# A helical minibinder against a Dickeya acyl carrier protein

Target, an acyl carrier protein from Dickeya: MMSINHVETQILHHWRDIMKNAELNAMDSFLTQGGNSLHLIKLAALLSKTLDQHVSPGEIFAAGSVRHLAQHLMEKAQ

Starting design, a 93-residue minibinder: EDEEEEEEEDEEDKEYKEIFKQLISLLILILIIFKGEKYSSGKRKYYYNILQAELRQIKKEVYKSNFSDKQRKILYKIIKFISKFLKKTFLNN

The predicted pose of the binder on its target:
């Protein structure tokens, strides 16, 4: 159920929705594509709810991209 | 908690609230990162540069906007506080 590809796809979906930009990719940096702290806090809240685990804005910031965040969250869940 | 009256605020009050929300969100993020920071000073300077860049962008938006003198004063005080806090937290710890 919780594959890394599934987690990555969910994160990317939410981020694209928050940024209103469907062309964002999993390797794009959150903050170089116009993202700000408010966007990261919104993403953290959505992911905490949809992935049923605590996701902090600090983790998103440190991961830097959707793909790195997915990797981090899968490692943390173990 | 009805929200109908907020649709009738003028554009500058909405813009002010949005800027205020961005500043608060930035401060919250700084606090979260600071609490979790366990790594070398190299990462601290990298984080500082990114967060300060966001603050500078917000400052530019305040400068360009048609806020009242009272609103502008409040926003600049918050910006100055956050800038000092960033420096203390990530550079002069």

## The site

Two binder helices met a largely nonpolar patch of the target. From helix 1, Lys21, Ser25, Leu26 and Ile28 covered the target's Ser37, Leu38 and Ile41. Binder Leu29 spanned target Ser37, Pro57 and Phe61, with Ile32 beside it on the proline and Ile33 on the phenylalanine. From helix 2, Tyr47, Ile50 and Leu51 also gathered around target Phe61, while Glu54 lay against target Asn36 and hydrogen-bonded to Ser37, including its backbone.

All structures and binding effects described here were computed, and none was measured. Each candidate was made from, and compared with, the best design so far, called the parent. Substitutions always refer to the binder.

## Around target Pro57 and Phe61

Candidate 1, Ile32Arg/Ile50Ala/Leu51Asn, underperformed the starting design in silico by a wide margin. Binder Ile32 had rested on target Pro57, and Ile50 and Leu51 on Phe61. A charged, a very small and a polar side chain replaced them, probably stripping nonpolar cover from both rings, and no reliable binding mode emerged.

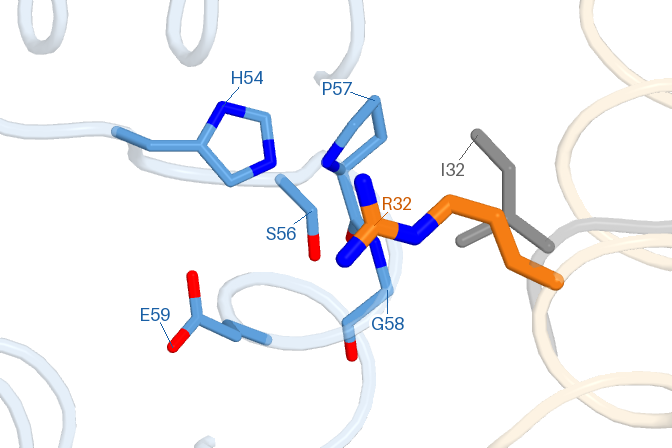
Ile32Arg laid onto the parent's pose near target Ser56, Pro57 and Gly58, with the old side chain gray, the new one orange and target residues blue. Dashes in these pictures mark polar contacts in a single prediction; the text goes by what most predictions agree on, which may be fewer bonds.

The predicted effect of candidate 2, Leu29Asn/Tyr47Glu/Glu54Met, was strongly negative, and its placement on the target was uncertain. Polar groups took over from Leu29 and Tyr47, both neighbors of target Phe61, while methionine could not reproduce the hydrogen bonds from Glu54 to target Ser37. Any of these mismatches could have contributed.

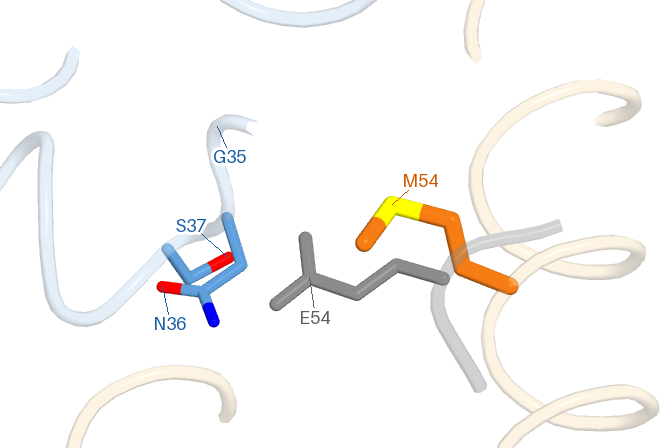
Glu54Met overlaid on the parent's pose, with target Gly35, Asn36 and Ser37.

Candidate 3, Ile32Thr/Glu54Asp, was a much poorer predicted binder and had no dependable pose. Threonine kept the branching of Ile32 but offered less nonpolar surface to target Pro57. Aspartate kept the charge of Glu54 but was one methylene shorter, perhaps too short to reach target Ser37.

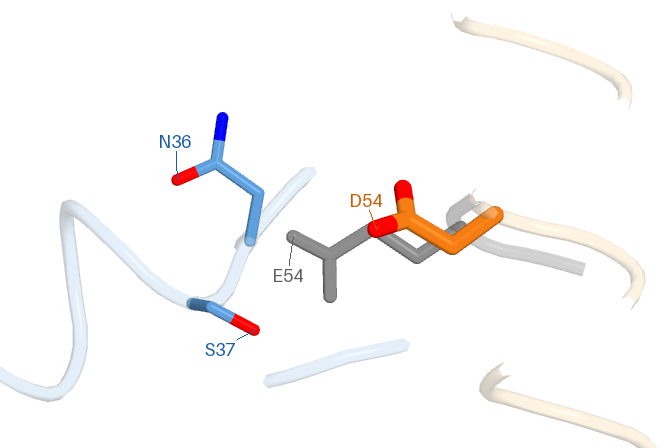
Glu54Asp superposed on the parent's pose beside target Asn36 and Ser37.

Candidate 4, Ile32Val/Ile33Val, also fell far behind in silico. Each helix 1 side chain lost just one carbon, one facing target Pro57 and the other Phe61, yet the complex could no longer be modelled with confidence. Hydrophobic character alone was apparently insufficient, and reach may have mattered at one or both positions.

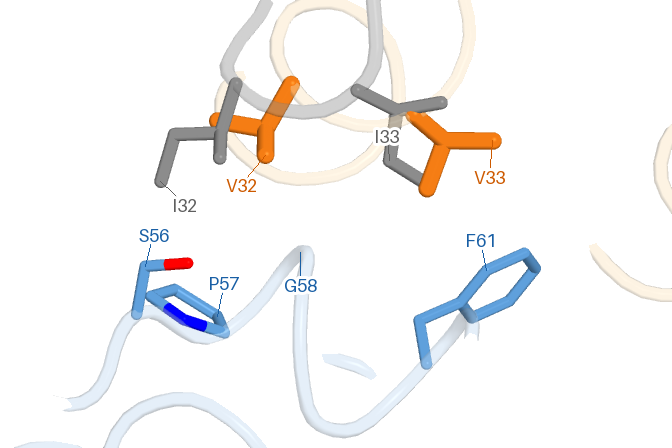
Ile32Val and Ile33Val with target Ser56, Pro57, Gly58 and Phe61.

For candidate 5, Lys21Pro/Ile28Leu/Ile33Met, the predicted effect was large and negative. Binder Leu28 still met target Ile41, and Met33 reached Gly58 as well as Phe61. However, Pro21 only grazed target Leu38, where the lysine had been in firm contact, and the binder moved on the target. Proline lacks the amide hydrogen needed within a helix, so distortion of helix 1 was a plausible cause.

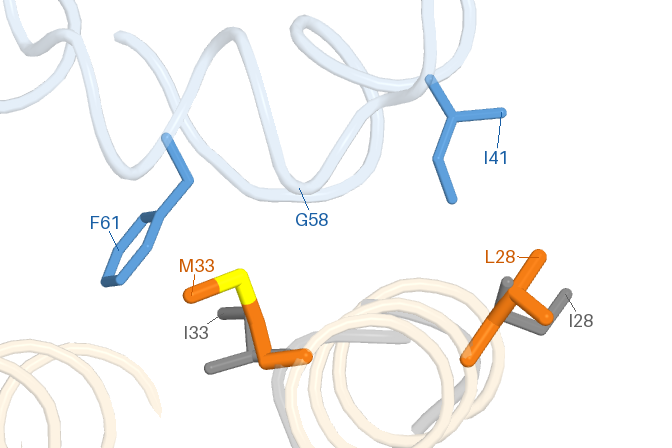
Ile28Leu and Ile33Met with target Ile41, Gly58 and Phe61.

## Helix 1 along target Ser37 and Leu38

Candidate 6, Ser25Ile/Ile33Phe, badly underperformed the parent in silico and yielded no trustworthy complex. Binder Ser25 had sat against target Ser37 and Leu38, where a branched side chain may not have fitted. Phenylalanine likewise added bulk where Ile33 had met target Phe61, so crowding was possible at either end.

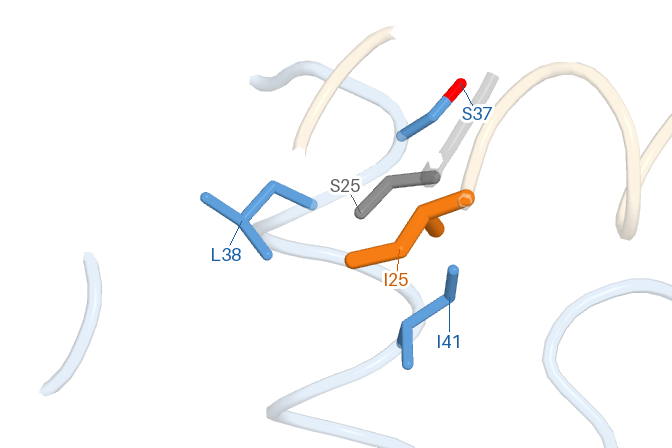
Ser25Ile laid onto the parent's pose, facing target Ser37, Leu38 and Ile41.

Gln22Asn/Ser25Asn made candidate 7 a far poorer predicted binder, with an unresolved binding mode. Binder Gln22 had only brushed target Asn36 and Leu38, which made position 25 the likelier source of trouble. Asparagine there would bring a larger polar group against target Leu38, and it also favors helices only weakly.

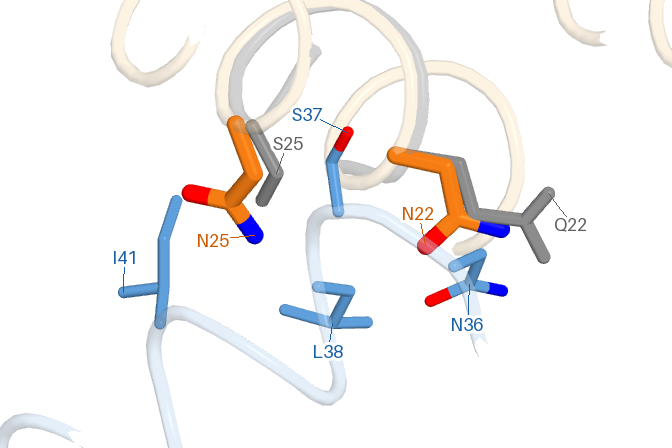
Gln22Asn and Ser25Asn overlaid on the parent's pose near target Asn36, Ser37, Leu38 and Ile41.

The predicted effect was sharply negative for candidate 8, Glu18Arg/Leu29Thr, which could not be placed reliably. The charge reversal affected a binder residue at the fringe of target Leu38. Leu29 was central, and the shorter, partly polar threonine probably could not span target Ser37, Pro57 and Phe61.

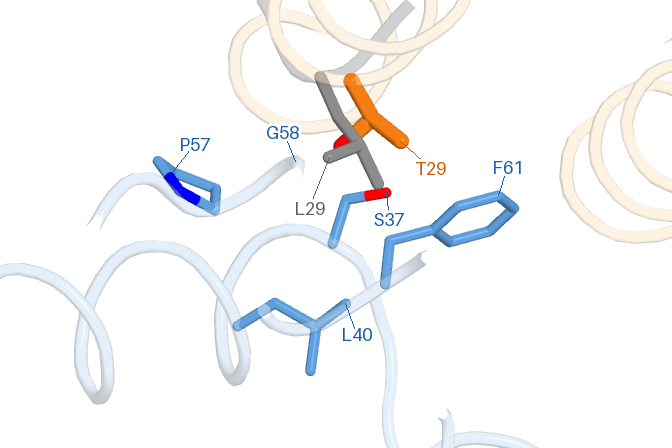
Leu29Thr superposed on the parent's pose among target Ser37, Leu40, Pro57 and Phe61.

Candidate 9, Leu26Met/Leu29Ser/Glu54Arg, performed far below the parent in silico. Binder Leu26, Leu29 and Glu54 had all touched target Ser37. Methionine was a mild exchange, but serine removed most of the central side chain, and arginine put hydrogen-bond donors in place of an accepting carboxylate. Those two changes may explain why no convincing pose was found.

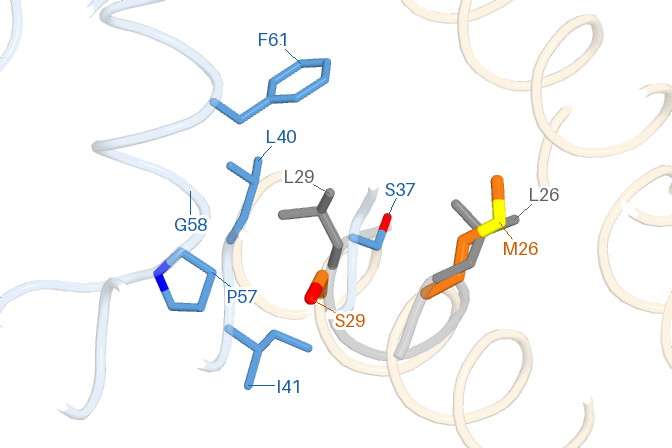
Leu26Met and Leu29Ser laid onto the parent's pose, with target Ser37, Leu40, Ile41, Pro57 and Phe61.

Candidate 10, Ser25Ala/Ile33Leu, outperformed the parent in silico. Binder Ala25 kept the contacts with target Ser37 and Leu38 while shedding a hydroxyl, and Leu33 retained target Phe61 and added Gly58. Both new residues favor helices more than those they replaced, which may have helped. Met33 had also reached Gly58 in candidate 5, so that contact was no guarantee of a gain. The individual contributions were unknown, and both substitutions passed into the new parent.

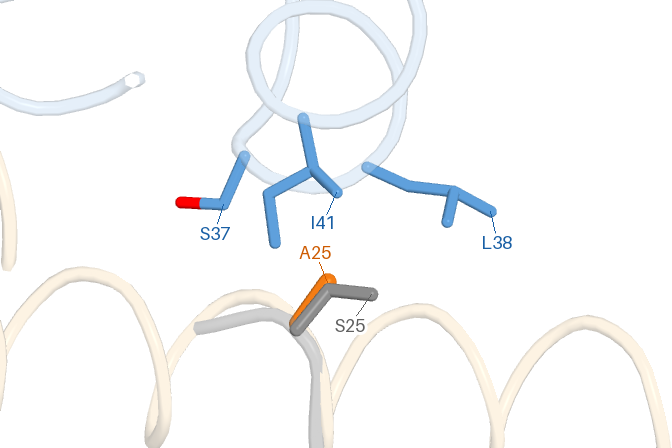
Ser25Ala beside target Ser37, Leu38 and Ile41.

## The nonpolar middle of the interface

Candidate 11, Ala25Met/Ile32Val/Leu51Phe, was a much poorer predicted binder than that parent and lacked a credible pose. It enlarged the binder residues facing target Ser37 and Leu38 (position 25) and Phe61 (position 51), and trimmed the one on Pro57. Together with isoleucine and asparagine, methionine suggested that position 25 had little spare room, although none was tested alone.

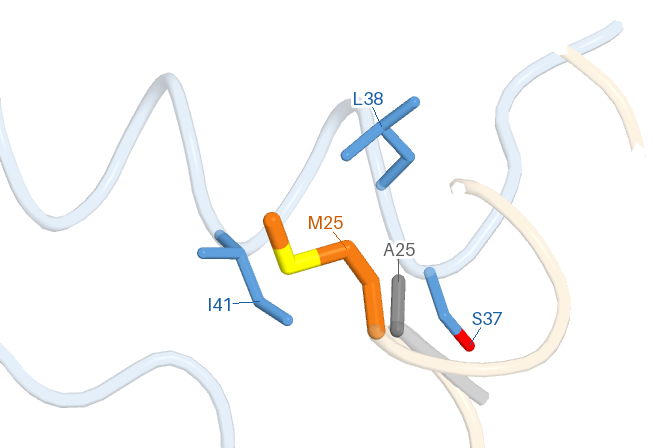
Ala25Met overlaid on the parent's pose against target Ser37, Leu38 and Ile41.

Candidate 12, Leu26Met/Leu29Ile/Leu33Lys, had a strongly negative predicted effect. Binder Met26 stayed on target Ser37, and Ile29 kept the leucine's partners while adding Leu40. Elsewhere, binder Glu18 formed a salt bridge with target Lys42, Gln22 settled against target Asn36, and Ala25 reached target Ile41. Lys33, however, held only target Gly58 and lost Phe61. Trading that nonpolar contact for a nearby charge may have outweighed all the additions.

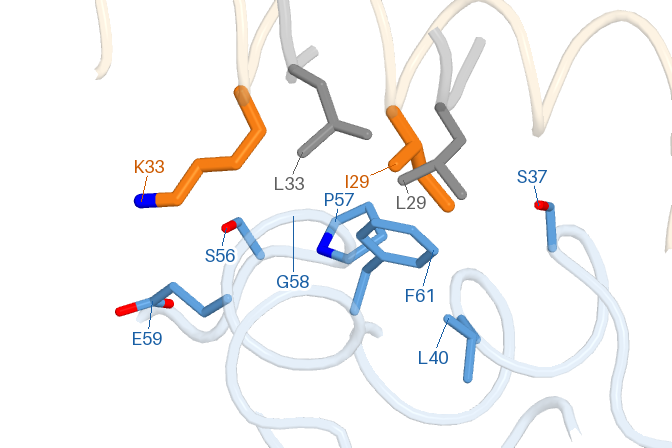
Leu29Ile and Leu33Lys with target Ser37, Leu40, Pro57, Gly58 and Phe61.

With Gln22Asp/Leu29Ala/Leu51Arg, candidate 13 underperformed severely in silico, and its position on the target was undetermined. Alanine probably left a gap where binder Leu29 had joined target Ser37, Pro57 and Phe61, while Arg51 put a charge beside the same aromatic ring. Asp22 altered only a marginal contact with target Asn36 and Leu38.

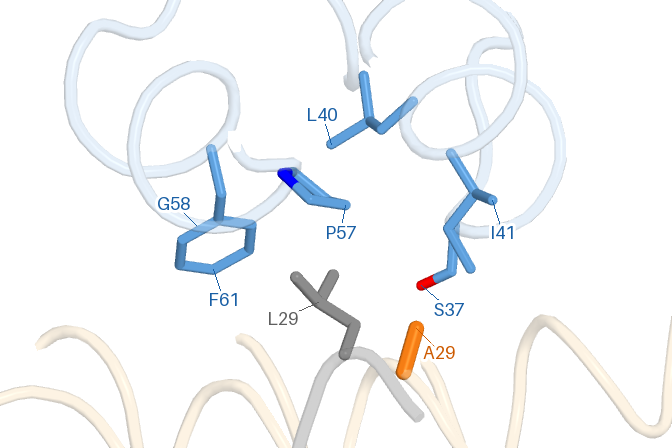
Leu29Ala superposed on the parent's pose near target Ser37, Leu40, Pro57 and Phe61.

Candidate 14, Ile28Tyr/Leu29Met/Tyr47Pro, was predicted to bind far more poorly and gave no well-defined complex. Tyrosine added bulk opposite target Ile41, and methionine made the central contact more flexible. Proline removed binder Tyr47 from target Phe61 and may have bent helix 2. With so much disturbed, the result said little about Met29 itself.

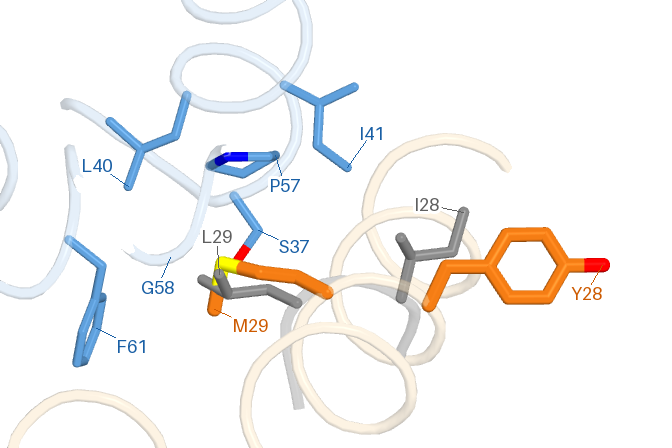
Ile28Tyr and Leu29Met laid onto the parent's pose, with target Ser37, Ile41, Pro57 and Phe61.

## The rim and helix 2

Candidate 15, Asp13Glu/Gly36Glu/Asn92Gly, was a better predicted binder than the parent. None of the three original residues had touched the target consistently, and Glu13 in helix 1 and Gly92 in a loop still did not. Binder Glu36 gained a hydrogen bond to target Ser56, just beside Pro57. That bond, and the removal of a flexible glycine from helix 1, offered a likely explanation, although the substitution was not isolated. All three were carried forward.

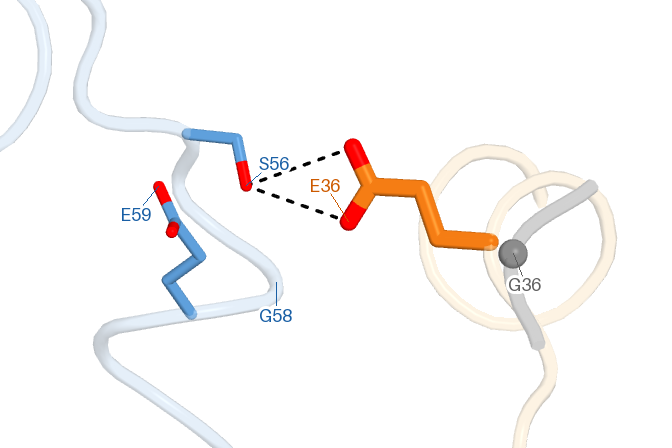
Gly36Glu with target Ser56, Gly58 and Glu59.

Against this new parent, the predicted effect of candidate 16, Ile50Leu/Leu51Phe/Glu54Gln, was heavily negative. Binder Ile50 had been touching target Leu31 and Phe61, but Leu50 kept only Phe61, which Phe51 also met. Gln54 lost the hydrogen bonds to target Ser37 and merely skimmed Leu31, Gly35, Asn36 and Ser37. Since glutamine is about the size of glutamate, the charged carboxylate may have been what this spot needed.

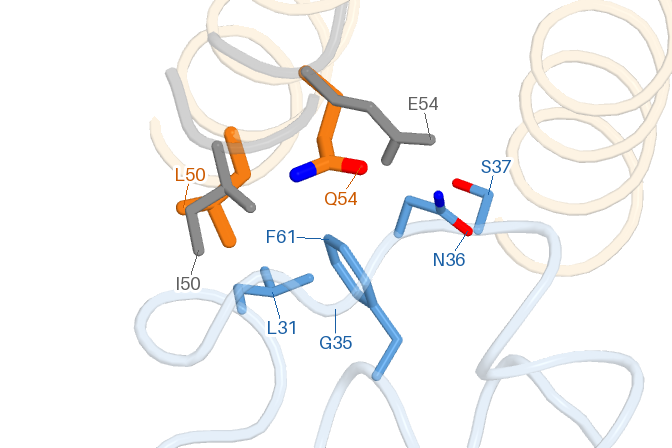
Ile50Leu and Glu54Gln with target Leu31, Gly35, Asn36, Ser37 and Phe61.

Candidate 17, Glu15Ala/Leu51Phe, underperformed in silico. Binder position 15 had no lasting target contact with either side chain, and Phe51 met target Phe61 just as leucine had. The contacts therefore did not explain the decline, though the larger ring may have fitted less well.

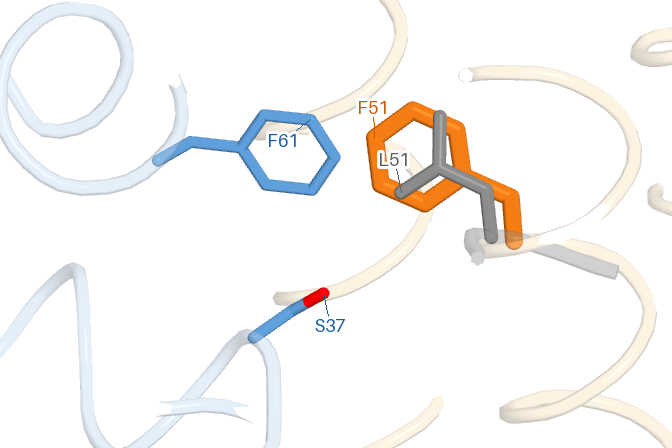
Leu51Phe next to target Ser37 and Phe61 in candidate 17.

Ile19Leu/Leu51Phe likewise left candidate 18 a poorer predicted binder. Binder position 19 made no stable contact before or after, and Phe51 again lay against target Phe61. Two similar declines with different accompanying substitutions pointed to Leu51Phe as the shared cause. Both were smaller than that of candidate 16, suggesting that Leu50, Gln54 or both had carried an additional cost.

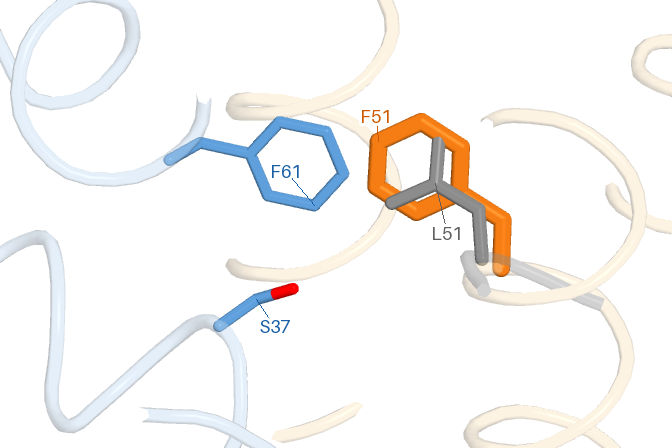
Leu51Phe alongside target Ser37 and Phe61 in candidate 18.

## What the target wants from a binder

The best design was candidate 15, carrying Asp13Glu/Ser25Ala/Ile33Leu/Gly36Glu/Asn92Gly. It outperformed the starting design in silico, and its interface was modelled with confidence.

Its sequence: EDEEEEEEEDEEEKEYKEIFKQLIALLILILILFKEEKYSSGKRKYYYNILQAELRQIKKEVYKSNFSDKQRKILYKIIKFISKFLKKTFLGN

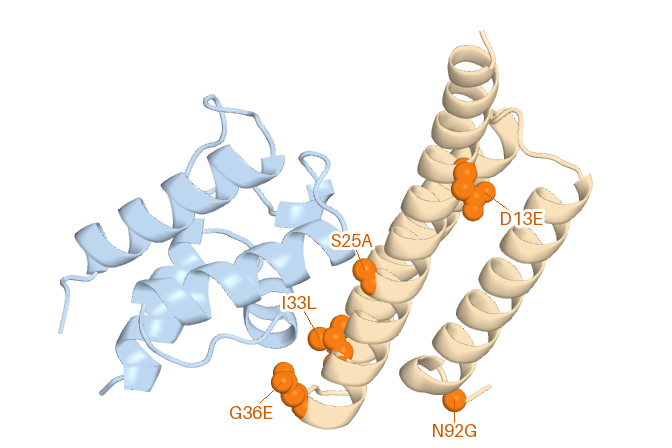
The whole final complex, with the target pale blue, the binder pale orange and side chains that differ from the start as orange spheres.

The predictions favored nonpolar cover for target Phe61, supplied by binder Leu29, Leu33, Tyr47, Ile50 and Leu51, with Ile50 also reaching target Leu31. Binder Leu29 and Ile32 covered target Pro57, and Ile28 met target Ile41. Opposite target Ser37 and Leu38, a very small residue was preferred at binder position 25, alanine in the best design. Two glutamates provided the polar anchors: binder Glu54 bonded to target Ser37, and binder Glu36 to target Ser56.

The predictions disfavored candidates that shortened the nonpolar contacts or made them polar or charged, enlarged position 25, replaced Glu54, put phenylalanine at position 51 or introduced proline into a helix. Because substitutions always came in groups, these preferences remained inferences. Overall, the predictions favored preserving the close fit around target Pro57 and Phe61, refining it with helix-compatible residues, and adding polar contacts at its rim.